Designing a minibinder against a Paenibacillus AAA family ATPase

The target is an AAA family ATPase from Paenibacillus, or possibly a single domain of that protein. The site is a patch of helices and loops, with one strand residue, where nonpolar side chains lie among polar groups and accessible backbone.

Target sequence: MFNNLRSEIENFYTSTADFMFVDGYSGTGKSLFAMHICEDINRVTIINSAVLTNVPSSGSEKEFIISLLRKMDLNPLRKTTLELEAQLLLTISQYLILVIDDSQNLLISNRLILKHFSLLSRVVDQTNIKVLYMGTLPFQSHIESMNIANINRRSIHYSLIA

Starting minibinder, 92 residues: SLLAQASSQNPLKAFLDAGDGEAGDEVRFAVLQVLEEKAEEAKEKGDTTAARIILMIARRFRDIVRKYLGNEEMLERIEEIIEIVEEVIEEN

The predicted pose of the binder on its target:
Amino acid sequence: MFNNLRSEIENFYTSTADFMFVDGYSGTGKSLFAMHICEDINRVTIINSAVLTNVPSSGSEKEFIISLLRKMDLNPLRKTTLELEAQLLLTISQYLILVIDDSQNLLISNRLILKHFSLLSRVVDQTNIKVLYMGTLPFQSHIESMNIANINRRSIHYSLIA
Amino acid sequence: SLLAQASSQNPLKAFLDAGDGEAGDEVRFAVLQVLEEKAEEAKEKGDTTAARIILMIARRFRDIVRKYLGNEEMLERIEEIIEIVEEVIEEN
Repeated sequence: MFNNLRSEIENFYTSTADFMFVDGYSGTGKSLFAMHICEDINRVTIINSAVLTNVPSSGSEKEFIISLLRKMDLNPLRKTTLELEAQLLLTISQYLILVIDDSQNLLISNRLILKHFSLLSRVVDQTNIKVLYMGTLPFQSHIESMNIANINRRSIHYSLIA
Repeated sequence: SLLAQASSQNPLKAFLDAGDGEAGDEVRFAVLQVLEEKAEEAKEKGDTTAARIILMIARRFRDIVRKYLGNEEMLERIEEIIEIVEEVIEEN
């Protein structure tokens, strides 16, 4: 059921796009599929070149960075958001791709979306990591419709609908 | 054994964390040897999925060497890997 999405993700690996945005219906196995994508990369590269994380339901940028650092087996001690961002920038360069599940949790407000992309644009620009977002409808179409400067022209959009 | 160690580590981490100088470059060349072996395996099998992943890695290594190391032999080795996997992608 995910064969076309898998092919598009593989094209994303070698494309000039920095971001890929995927949405689909709840309960279609997107989280399991995201896990399998990371496993495929880690199998070819031996270990730990892909990292899978979630957007926390709170939408908090600090919680997002803390969760991501923990997925990279780091202990993000009590630090400010700025210090956590610095730690993230130093450590994420060892990964090829960041897969972000539950991305619909960014849709709490446009302010949170813009803040998130300010952070991730800095990460991508500094490290050249690929970022794949997986979320429920209407995540992908909402992000596309926002027409965020320098995001849409750097991205691939995919919907699992029918 | 250096090759075995490179095969058991995150290749980007091993490449980045190797120190400066000759000892660090030995680690980096071992990582490139492992990557080249995987590229040849992808070529034998016509495995375009593996080839695209290896291309992504090789491009990252090329950027690192260009920006921070300036090692021409290392760049030549990376370009050979890129040629192998680009051929796999183009043929399939």

Every structure and binding effect described here was predicted by computation, and none was measured.

In the starting model, the binder's fourth helix lay across the target's Glu10, Asn11, Tyr13 and Thr14, its Ile41, Val44 and Thr45, and its loop residues Tyr95, Leu96, Thr127 and Asn128. The binder's second helix met target residues 93 to 96, with further contacts from a nearby loop and the third helix. Each trial mutated the current lead, meaning the best design up to that point, and was compared with it. All mutations are in the binder.

Trial 1. Met56→Leu/Lys67→Ile changed two residues in the fourth helix. Met56 had rested against the target's Tyr13 and Leu96, while Lys67 had no lasting contact. The predicted effect was negative, and the pair was dropped. Leu56 kept Leu96 and reached the target's Lys130 but lost Tyr13, and the binder's Leu12 also lost touch with Leu96. A shorter, branched side chain may span this surface less well than methionine, although Ile67 could share the blame.

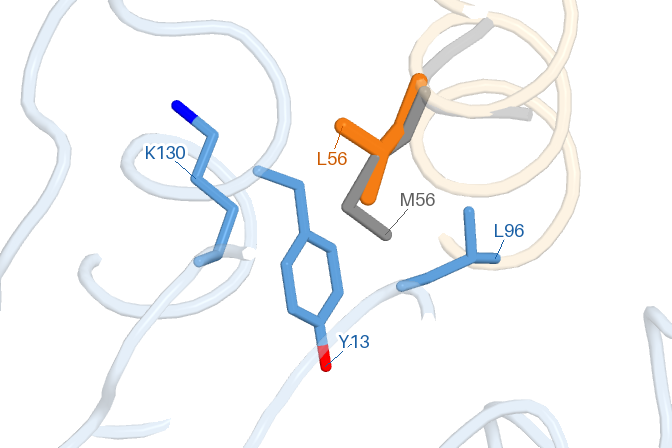
Met56→Leu near the target's Tyr13, Leu96 and Lys130, with the old side chain in gray, the new one in orange and target residues in blue. Only one of the repeated predictions is pictured each time, with dashes for its possible hydrogen bonds; only those that persist from model to model count as bonds in the text.

Trial 2. Phe61→Val shrank a fourth-helix residue that had no persistent contact with the target. It was predicted to boost binding, and the variant became the current lead. Val61 made no steady contact either. Elsewhere, the binder's Lys38 gained a hydrogen bond to the backbone of target Val44, while its Arg60 lost one to the backbone of target Asn128. Removing the ring may have let the binder's helices settle differently, but the contacts do not clearly explain the gain.

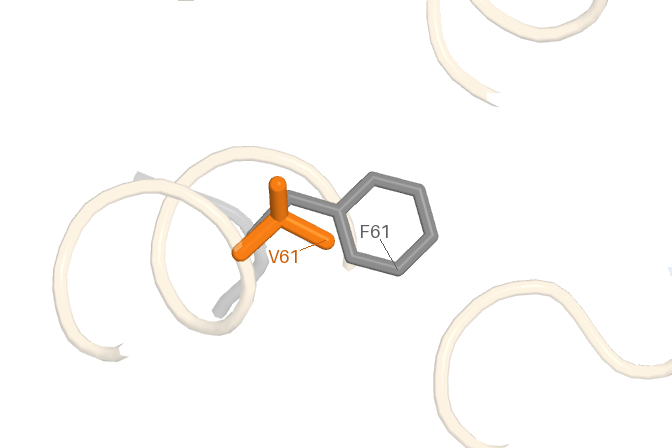
Phe61→Val, with no target residue close enough to be drawn.

Trial 3. Ala50→Leu/Arg59→Pro altered the same helix. Ala50 had sat against the target's Val44, and Arg59 had donated a hydrogen bond to the backbone of target Thr14. The pair was predicted to be very harmful and was discarded. The binder could no longer be placed reliably on the target. Proline lacks the amide hydrogen that a helix needs and cannot replace arginine's hydrogen bond, while leucine may have crowded Val44. Either could account for the result.

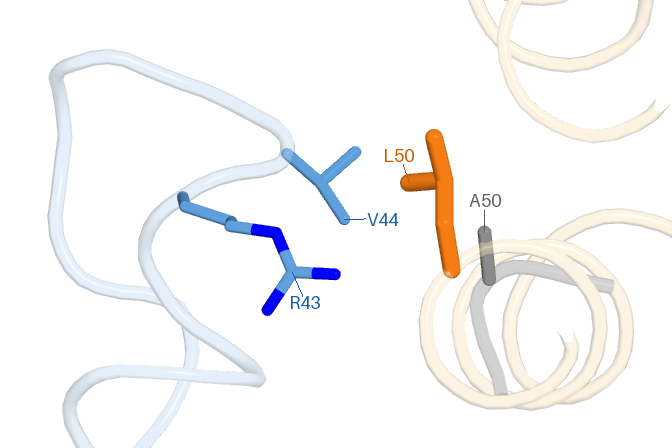
Ala50→Leu beside the target's Arg43 and Val44.

Trial 4. Lys13→Ser shortened a second-helix side chain that had leaned on the target's Gln94. The variant underperformed in silico, so lysine stayed. Ser13 still touched Gln94, leaving no lost partner to explain the decline. Serine may simply cover less of the glutamine, and it is also less inclined to form a helix.

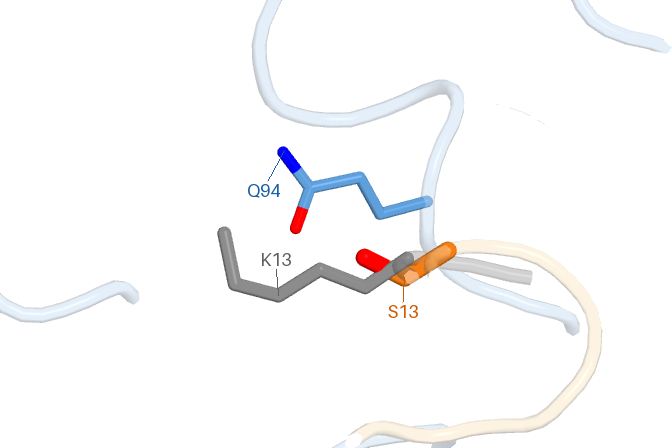
Lys13→Ser next to the target's Gln94.

Trial 5. Asn10→Phe replaced a binder loop residue that had hydrogen-bonded to the backbone of the target's Asn48 and Gln94. This was predicted to diminish binding and was not kept. The ring lay against target Ile47, Gln94 and Tyr95, but its side chain could not supply those bonds. The binder also lost the contacts of its Leu12 with Gln94 and its Leu16 with Ser93, along with the bond from its Lys38 to Val44. The new nonpolar contact apparently did not repay the loss of a small polar anchor and the disturbance around it.

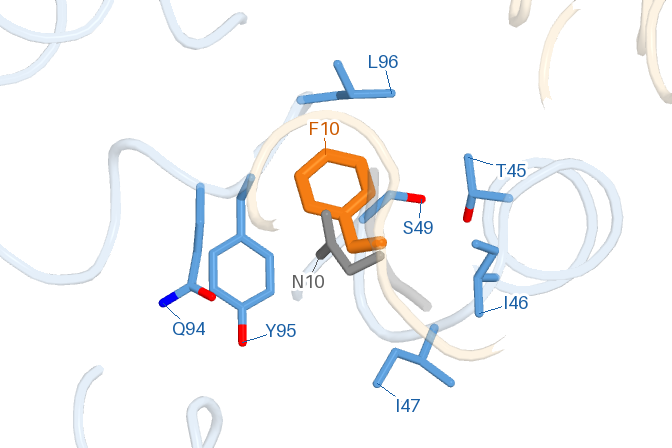
Asn10→Phe among the target's Thr45, Ile46, Ile47, Ser49, Gln94, Tyr95 and Leu96.

Trial 6. Ser8→Phe/Met56→Val paired changes in the first and fourth helices. Ser8 had only grazed the target's Ile46 and Ile47, whereas Met56 lay against its Tyr13 and Leu96. The predicted effect was strongly negative, and the current lead stood. No dependable bound arrangement emerged. Valine has much less reach than methionine and suits helices less well, but a bulky ring at position 8 could also have interfered.

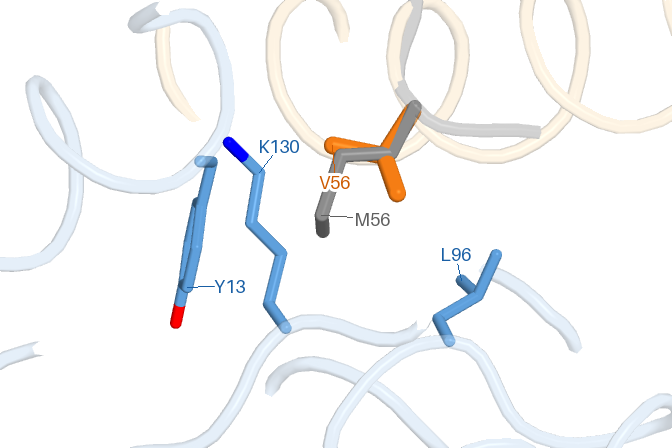
Met56→Val, with the variant laid onto the earlier design's pose, near the target's Tyr13, Leu96 and Lys130.

Trial 7. Ser8→Asp changed only the serine that brushed the target's Ile46 and Ile47. It was predicted to be harmless but of no real help, and was not carried forward. Asp8 made just a glancing contact with Ile47. This position seems peripheral enough to accept a small charged residue, though that says little about the larger phenylalanine tried before.

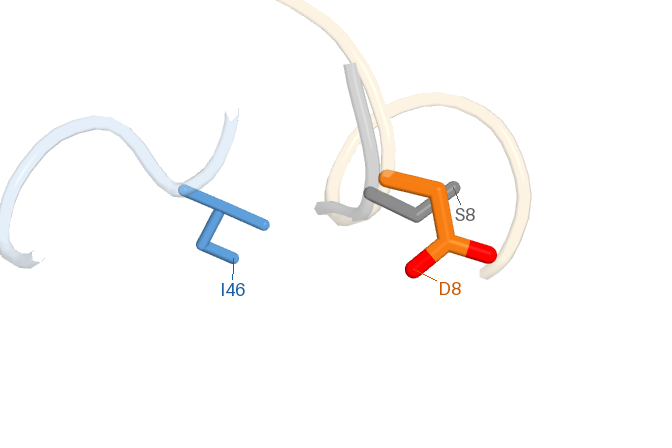
Ser8→Asp near the target's Ile46.

Trial 8. Ile54→Leu moved the branch point of a fourth-helix side chain that touched the target's Val44. Predicted binding was essentially unchanged, and isoleucine was retained. Leu54 met the same valine, suggesting that this contact needs a nonpolar group of about that size more than an exact shape.

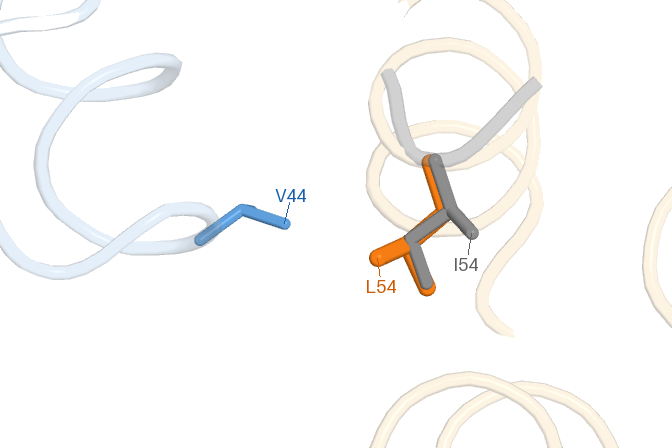
Ile54→Leu beside the target's Val44.

Trial 9. Arg52→Glu reversed a charge in the fourth helix. The arginine had lain along the target's Glu10, Tyr13 and Thr14 and hydrogen-bonded to its Asn11 and Thr14. The mutation was predicted to diminish binding sharply and was rejected. The model offered no trustworthy position for the binder. Glutamate would bring negative charge close to the target's Glu10 and remove a long hydrogen-bond donor, both plausible causes.

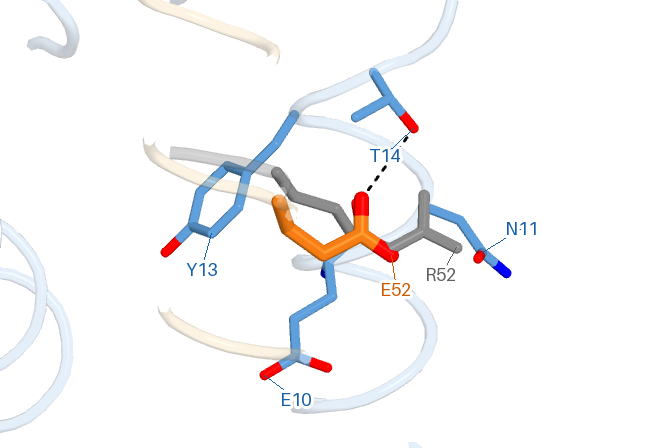
Arg52→Glu facing the target's Glu10, Asn11, Tyr13 and Thr14.

Trial 10. Lys38→Phe/Arg60→Asn replaced two basic residues. Lys38, in the third helix, had bonded to the backbone of target Val44 and touched Ile46. Arg60, in the fourth, had bonded to the backbone of target Ser93, Tyr95 and Thr127 and rested against Asn128. The variant underperformed badly in silico and was set aside. How it would sit on the target was left uncertain. Phenylalanine's ring cannot replace lysine's hydrogen bond, and asparagine is probably too short to bridge the loops as arginine did, but their shares of the loss cannot be separated.

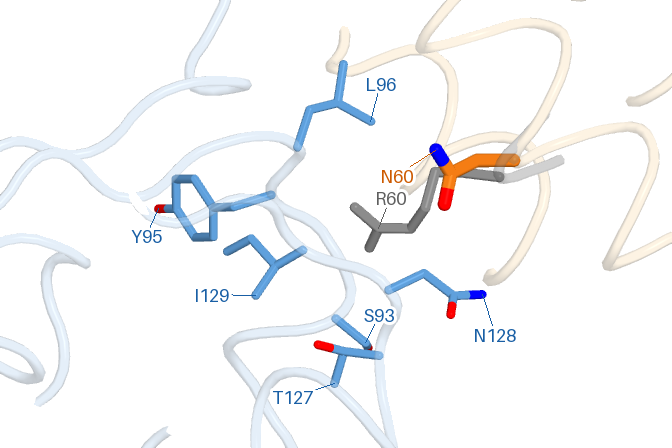
Arg60→Asn among the target's Ser93, Tyr95, Leu96, Thr127, Asn128 and Ile129.

Trial 11. Gln9→Tyr put an aromatic ring on a binder loop residue that had skimmed the target's Thr45 and Ile47. The change was predicted to be harmful, so glutamine remained. Tyr9 made the same faint contacts, while the binder's Lys38 lost its bond to the backbone of target Val44. The extra bulk seems to have found little to hold and may have shifted this edge of the interface.

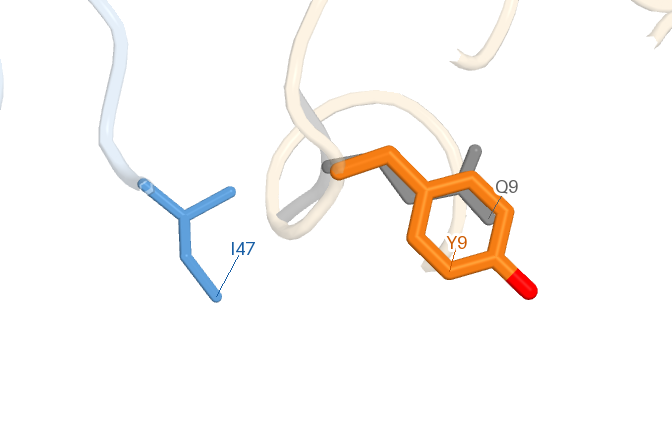
Gln9→Tyr near the target's Ile47.

Trial 12. Arg60→Ala cut back the side chain that had touched the target's Asn128 and bonded to the backbone of its Ser93, Tyr95 and Thr127. The predicted effect was severely negative, and arginine was kept. No credible complex was obtained. As a single mutation, this showed how heavily the prediction depended on Arg60, probably because its guanidinium group can donate hydrogen bonds to backbone carbonyls in separate loops. Losing that arginine may likewise have been enough to explain trial 10.

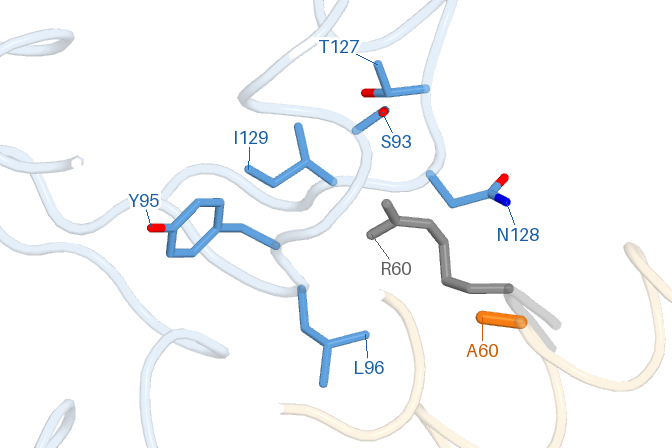
Arg60→Ala with the target's Ser93, Tyr95, Leu96, Thr127, Asn128 and Ile129 around it.

Trial 13. Arg52→Lys/Asp63→Ser changed two fourth-helix residues. Arg52 had contacted the target's Glu10, Asn11, Tyr13 and Thr14, and Asp63 had hydrogen-bonded to its Asn128. The pair outperformed the current lead in silico and replaced it. Lys52 still lay along Glu10 and Thr14 and bonded to Asn11, though it gave up the Tyr13 contact and the Thr14 hydrogen bond. Ser63 kept the bond to Asn128. Unlike glutamate, lysine preserves positive charge near Glu10, and serine may make its bond with less cost in shedding water than aspartate. The contacts alone do not explain the gain, and neither mutation can be credited separately.

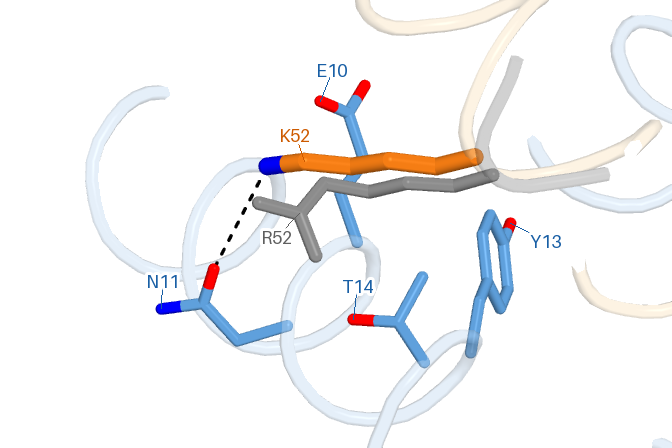
Arg52→Lys facing the target's Glu10, Asn11, Tyr13 and Thr14.

Trial 14. Ile53→Phe/Met56→Ile reshaped the nonpolar middle of the fourth helix. Ile53 had nestled among the target's Tyr13, Ile41 and Val44, and Met56 by now reached its Tyr13, Leu96 and Lys130. Together they were predicted to be highly harmful and were not adopted. The binder's placement became unreliable. Phenylalanine may be too large for the space at position 53, or isoleucine too short and stiff to stand in for methionine.

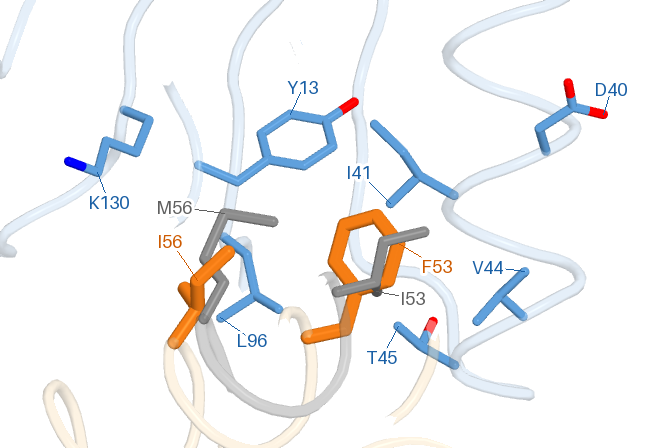
Ile53→Phe/Met56→Ile against the target's Tyr13, Asp40, Ile41, Val44, Thr45, Leu96 and Lys130.

Trial 15. Lys52→Arg/Met56→Gln replaced the lysine beside the target's Glu10, Asn11 and Thr14 and the methionine against its Tyr13, Leu96 and Lys130. This variant fell far below the current lead in silico and was abandoned. It yielded no convincing bound model. Arginine at position 52 had been compatible with a modelled complex earlier, so suspicion falls mainly on Gln56, which would press a polar amide against largely nonpolar surface. That remains an inference, since glutamine was not tried alone.

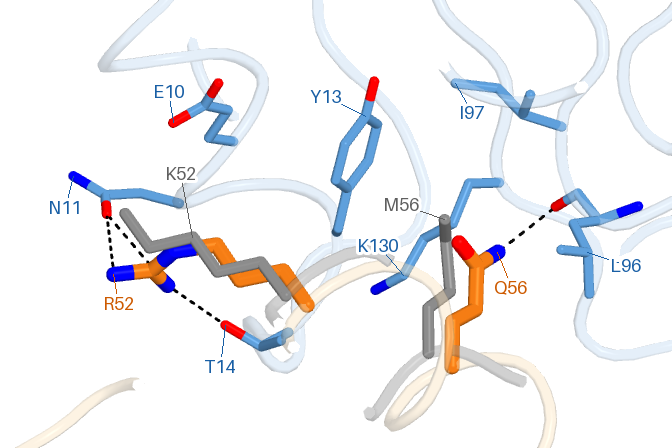
Lys52→Arg/Met56→Gln near the target's Glu10, Asn11, Tyr13, Thr14, Leu96, Ile97 and Lys130.

Trial 16. Ile57→Ala trimmed a fourth-helix residue that had touched the target's Thr45 and Leu96. It was predicted to be helpful and was carried forward. Ala57 lost Thr45 but kept Leu96, and the binder's Arg60 gained contact with Leu96 as well. The smaller side chain may have made room for the arginine to settle against the target, and alanine also favors helix formation.

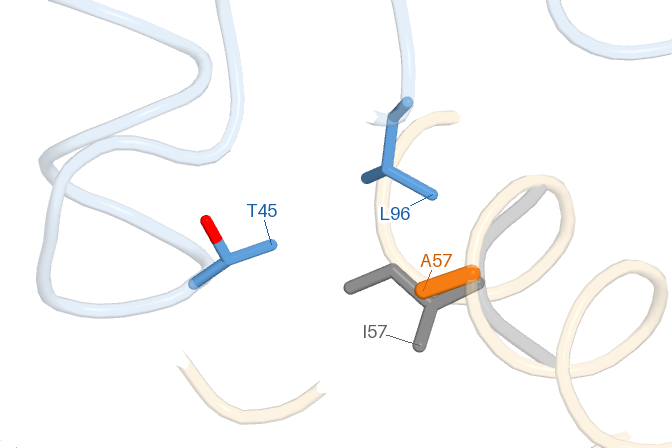
Ile57→Ala beside the target's Thr45 and Leu96.

The best design overall came from trial 16 and carried Arg52→Lys/Ile57→Ala/Phe61→Val/Asp63→Ser. It far outperformed the starting design in silico, and its interface was predicted with confidence.

Final sequence: SLLAQASSQNPLKAFLDAGDGEAGDEVRFAVLQVLEEKAEEAKEKGDTTAAKIILMAARRVRSIVRKYLGNEEMLERIEEIIEIVEEVIEEN

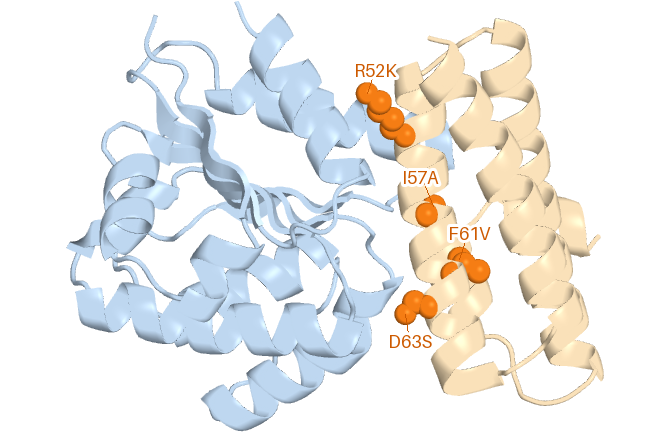
The whole final complex, with the target in pale blue, the binder in pale orange and the side chains that differ from the start as orange spheres.

Against this target, the predictions favor a helix with a nonpolar middle and polar anchors on either side. The best-supported anchors are binder Arg60, which reaches the backbone of target Ser93, Tyr95 and Thr127, and a positive residue at binder position 52, next to target Glu10. Outside that helix, they favor binder Asn10 for bonding to the backbone of target Asn48 and Gln94, and binder Lys13 against Gln94. The final model also has binder Thr49, Arg59 and Ser63 bonding to target Glu10, Thr14 and Asn128, respectively, though these were not tested individually.

In the middle, the predictions favor binder Ile53 among target Tyr13, Ile41 and Val44, isoleucine or leucine at position 54 against Val44, and flexible Met56 across Tyr13, Leu96 and Lys130. Every replacement at 53 or 56 fared worse, but always alongside another mutation. Smaller side chains were preferred at binder positions 57 and 61, where alanine and valine improved predicted binding. The changes to avoid, on this computed evidence, are negative charge at 52, shortening Arg60, aromatic rings at loop positions 9 and 10, and probably proline within the contact helix.